Client: What surface of the target does this nanobody cover? The target is a DUF4242 domain-containing protein from an Actinomycetota bacterium.

Target sequence: MGYYMLFQHSPGAASDTPLGIHVRKADVNALCVFSSGEAAATARDAAAPDYYMEAVTPDDVVSLAAIHGVDVVALDAYQAKPTTLVRTVDVVEALTS

Starting nanobody: QVQLQESGGGLVQAGGSLRLSCAASGSTSNIFIMGWYRQAPGKEREQVAGITRDGGTDYADSVKGRFTISRDNDTVYLQMNSLKPEDTAVYYCAADVFYRTTPPTLDYYWGQGTQVTVSS

Consultant: It covers a strand and adjoining helix, target I21 to K25, and a loop, target A77 to T83. CDR3 reaches both stretches, while CDR1, CDR2 and the framework meet the loop. Numbering is sequential along each chain, not an antibody scheme. All structures and effects on binding here are computed rather than measured.

Client: What does F98I, in the binder's CDR3, do in the first trial?

Consultant: It ranks far worse than the start. F98 lies against target I21, A77 and Y78, and with isoleucine no reliable binding pose emerges. A smaller, branched side chain probably cannot replace the flat ring.

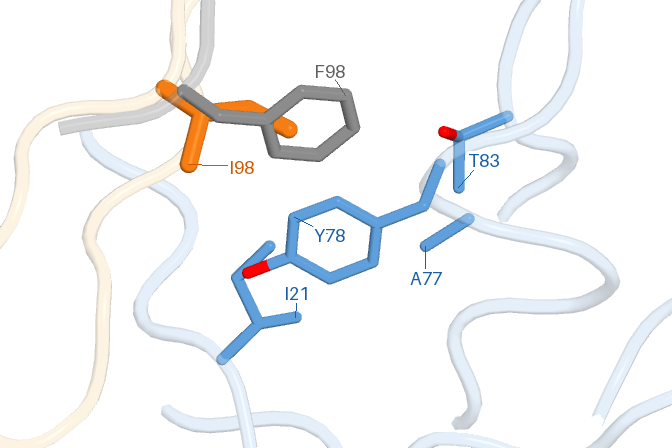
F98I near target I21, A77, Y78 and T83, with the old side chain gray, the new one orange and target residues blue. Dashes in these pictures mark polar contacts in a single prediction; the text goes by what most predictions agree on, which may be fewer bonds.

Client: And G56T+D96E, in CDR2 and CDR3?

Consultant: Predicted affinity increases, making this the running best. T56 rests on target A80, which glycine only grazed. The longer E96 retains aspartate's contact with target P82 and its hydrogen bonds to T83, including to the backbone. Binder F32 gains target Q79, and binder Q47 shifts from target K81 to P82. Neither edit can be credited alone.

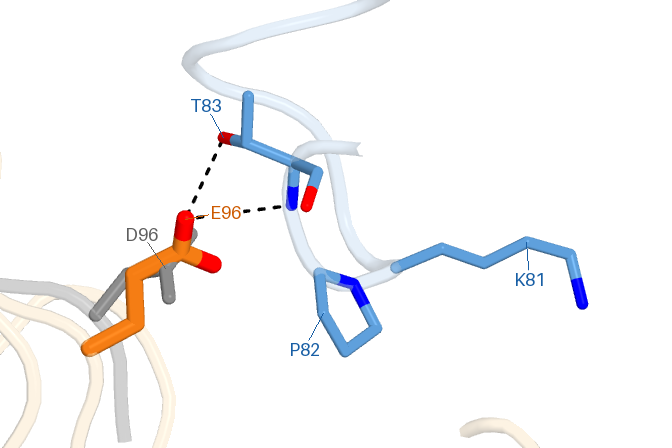
D96E beside target K81, P82 and T83.

Client: With both carried forward, how does D107N in CDR3 fare?

Consultant: Predicted affinity is far lower. D107 forms salt bridges with target R24 and K25, whereas asparagine merely touches R24. The two side chains are similar in size, so the missing negative charge is the likely cause.

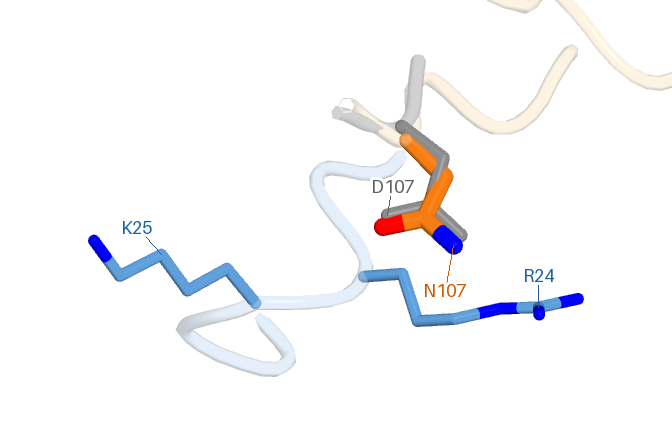
D107N beside target R24 and K25.

Client: What about R100Y, also in CDR3?

Consultant: It ranks worse. Arginine and tyrosine both only brush target A46, so the contacts don't explain the drop.

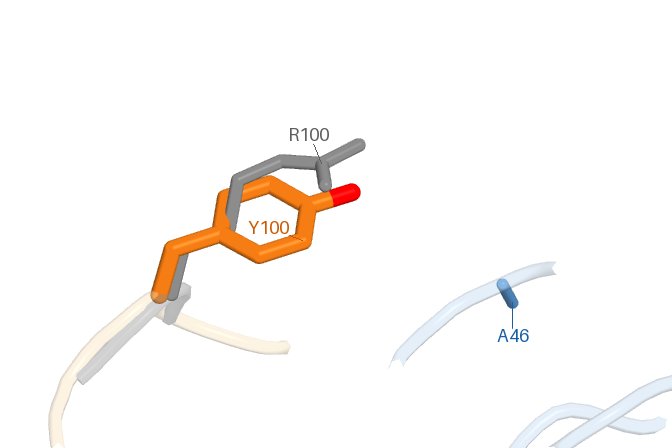
R100Y near target A46.

Client: Suppose a CDR1 edit accompanies one in CDR3, as in F32Q+E96N?

Consultant: Predicted affinity decreases sharply, and the binder cannot be placed with confidence. The pair removes a ring that lay against target Y78 and Q79 and a carboxylate that hydrogen-bonded to target T83. Either loss, or both, could be responsible.

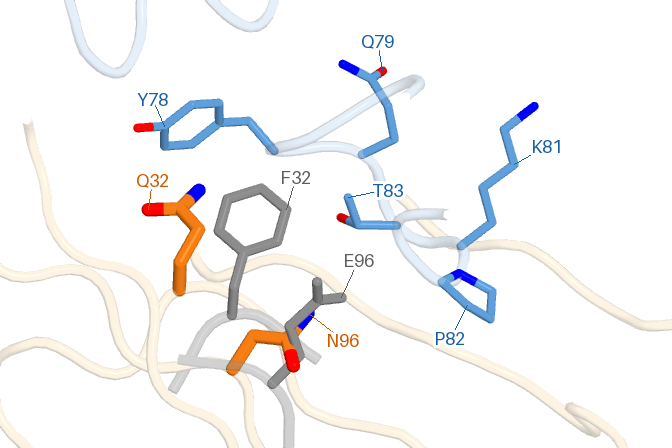
F32Q+E96N with target Y78, Q79, K81, P82 and T83.

Client: How does F98I do on the G56T+D96E background?

Consultant: It ranks worse than the running best. Isoleucine reaches target Y78 but loses I21 and A77, and binder E96 comes off target P82. This suggests that the ring serves to span the target's strand and loop.

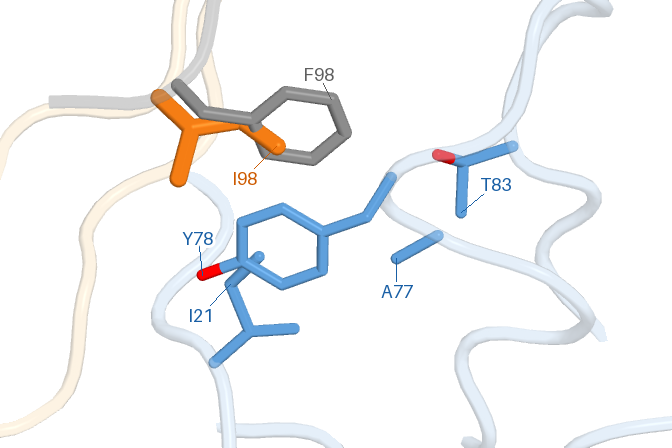
F98I among target I21, A77, Y78 and T83.

Client: What happens with E96L?

Consultant: Predicted affinity is much lower, with no dependable model of the complex. Leucine's side chain cannot make glutamate's hydrogen bonds to target T83, so this site appears to need a polar partner.

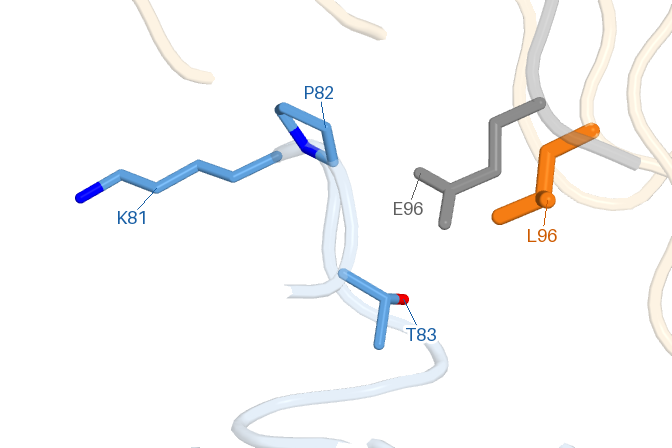
E96L beside target K81, P82 and T83.

Client: And two CDR3 edits together, F98L+L106F?

Consultant: The pair ranks far worse, and its placement is uncertain. In the running best, binder F98 and L106 both lean on target I21, with L106 also touching target T83. Losing the ring at 98 would fit the earlier results, but this trial cannot separate the two edits.

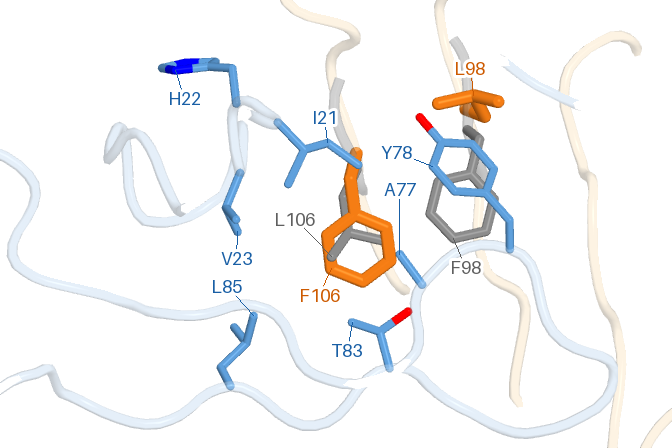
F98L+L106F with target I21, V23, Y78, T83 and neighbours.

Client: What does F98A do?

Consultant: Predicted affinity decreases steeply, and no convincing pose remains. A methyl group presumably leaves empty the space that phenylalanine fills between target I21, A77 and Y78.

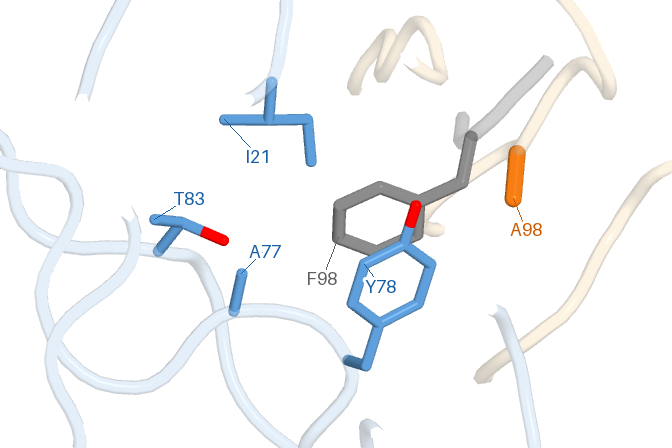
F98A among target I21, A77, Y78 and T83.

Client: How about alanine further along, L106A?

Consultant: That ranks far worse too. The backbone hydrogen bonds to target H22 and R24 survive, as does contact with I21, but alanine falls short of T83. Several contacts along the target loop also rearrange. Backbone pairing seems to need support from side-chain bulk here.

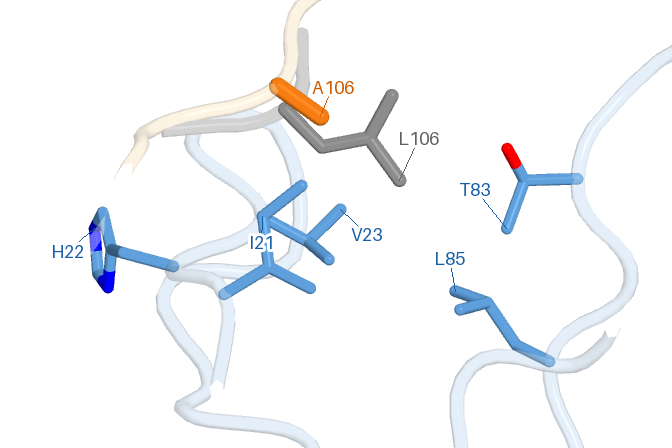
L106A with target I21, H22, V23, T83 and L85.

Client: What comes of I33V in CDR1?

Consultant: Predicted affinity is higher, and the edit joins the running best. Valine, one carbon smaller, stays against target A80 but gives up K81, while binder T56 loses its hold on target A80. These losses offer no clear explanation for the gain.

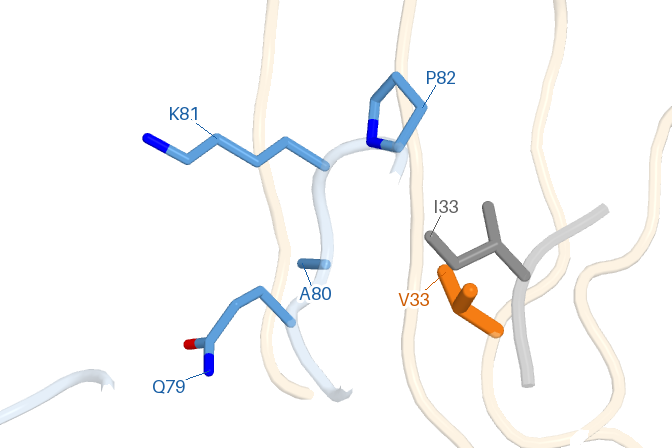
I33V beside target Q79, A80, K81 and P82.

Client: With V33 in place, what about F98Y?

Consultant: It ranks about the same, so F98 stays. Tyrosine preserves the ring's contacts with target I21, A77 and Y78, and adds hydrogen bonds to target T83 and the Y78 backbone. Binder E96 loses contact with target P82. That loss, or the cost of stripping water from the hydroxyl, may cancel the new bonds.

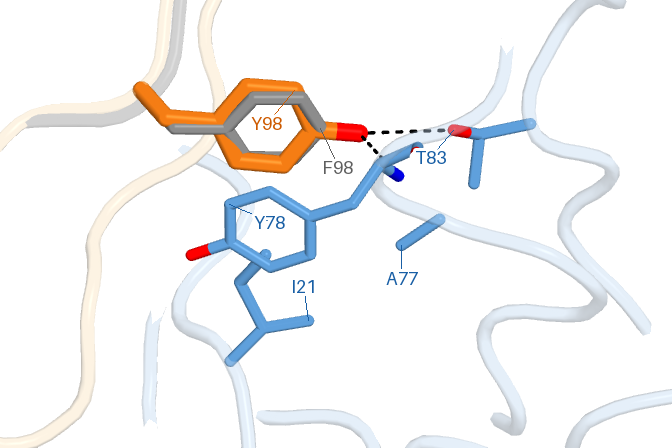
F98Y among target I21, A77, Y78 and T83.

Client: How does T105K+D107E in CDR3 compare?

Consultant: Its predicted affinity is far lower. K105 keeps threonine's contact with target H22 but loses R24. E107 forms a salt bridge with target R24 but no longer with K25, and binder Y108 stops packing against that lysine. Glutamate's length may fit poorly, or the added positive charge may be unwelcome beside a basic patch.

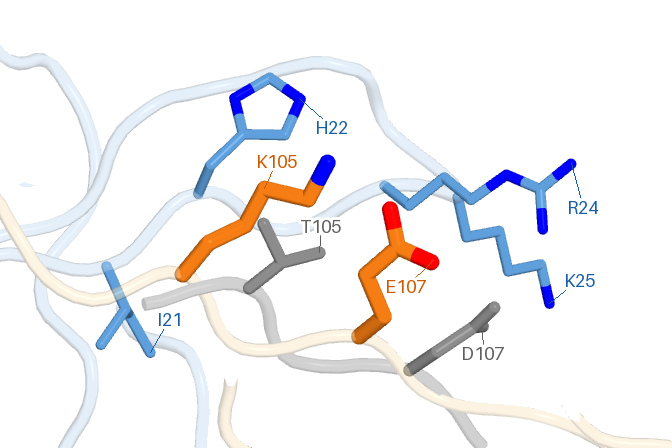
T105K+D107E with target I21, H22, R24 and K25.

Client: And G50R+D107S, in CDR2 and CDR3?

Consultant: It ranks far worse and yields no trustworthy pose. Serine lacks the charge that pairs with target R24 and K25, while arginine adds bulk where glycine scarcely met target A80. Both are plausible causes.

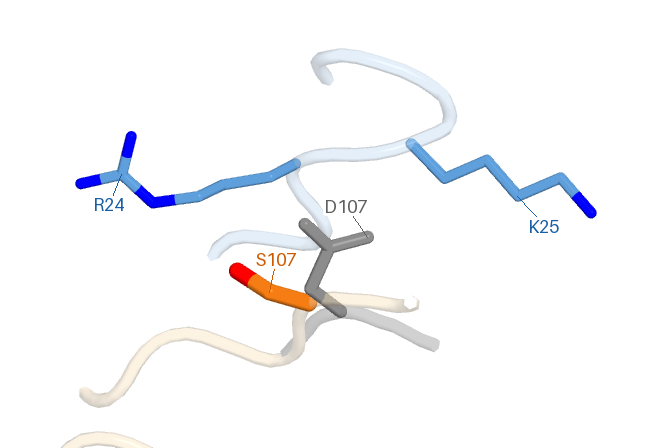
D107S beside target R24 and K25.

Client: What is the result of T105Q+D107W?

Consultant: Predicted affinity decreases greatly, leaving the binding geometry unresolved. T105 sat against target H22 and R24, and tryptophan cannot reproduce D107's salt bridges. This fits the other losses at 107, although the glutamine may contribute.

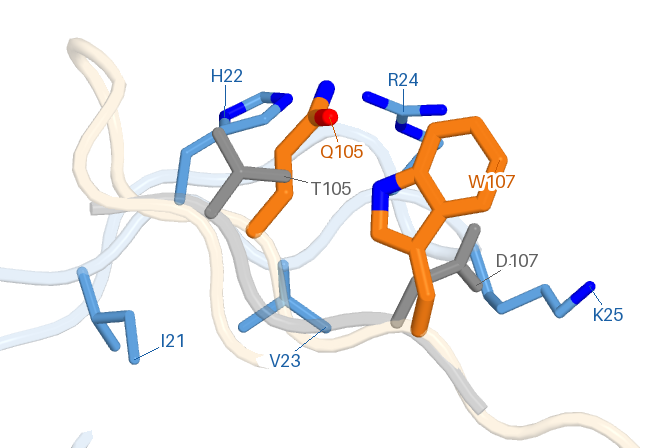
T105Q+D107W laid onto the earlier design's pose, with target I21 through K25.

Client: What does L106W do?

Consultant: It ranks better and becomes the running best. Tryptophan keeps leucine's contacts with target I21 and T83 and the backbone hydrogen bonds to H22 and R24, then extends to target V23 and L85. Its broad ring probably covers this hydrophobic patch more fully, consistent with the loss on shrinking to alanine. Elsewhere, binder D58 gains target K81 and binder P103 gains target I21, while binder E96 leaves target P82.

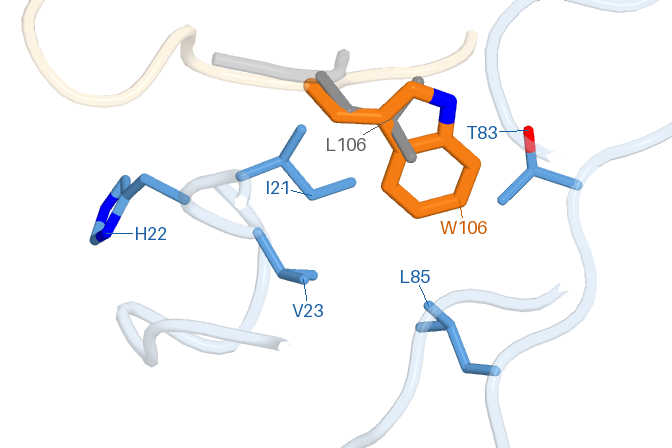
L106W with target I21, H22, V23, T83 and L85.

Client: And F98I alongside W106?

Consultant: Predicted affinity is much lower. Isoleucine again holds only target Y78, losing I21 and A77. The larger residue at 106 apparently cannot compensate for the missing ring.

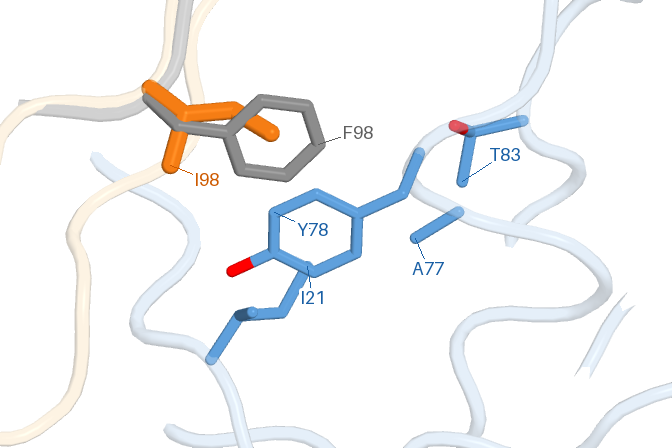
F98I among target I21, A77, Y78 and T83.

Client: Which design is best overall?

Consultant: The one carrying I33V+G56T+D96E+L106W. It ranks far better than the start, and its interface is predicted with confidence.

Final sequence: QVQLQESGGGLVQAGGSLRLSCAASGSTSNIFVMGWYRQAPGKEREQVAGITRDGTTDYADSVKGRFTISRDNDTVYLQMNSLKPEDTAVYYCAAEVFYRTTPPTWDYYWGQGTQVTVSS

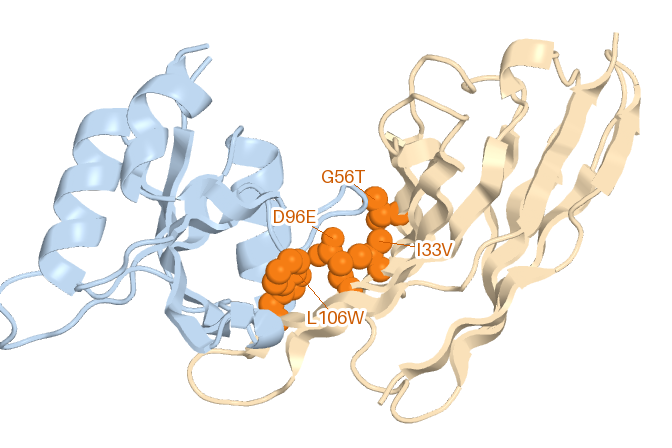
The whole final complex, with the target pale blue, the binder pale orange and side chains that differ from the start as orange spheres.

Client: So what does this target want from a binder?

Consultant: The predictions favor a CDR3 that pairs its backbone with target H22 and R24, through binder P104 and W106, and supplies four well-matched side chains. Binder position 98 suits an aromatic ring, phenylalanine or tyrosine, spanning target I21, A77 and Y78. Position 106 suits a large hydrophobic group, with tryptophan reaching target V23 and L85. At 107, aspartate engages both target R24 and K25. At 96, an acidic side chain hydrogen-bonds to target T83.

Around these, binder F32, Y37, Q47, T52 and D58 cover the target loop, and valine is preferred to isoleucine at 33. The predictions argue against nonaromatic residues at 98, alanine at 106, leucine at 96, tyrosine at 100 and removing the charge at 107. Extra hydrogen bonds alone, as F98Y shows, need not raise predicted affinity.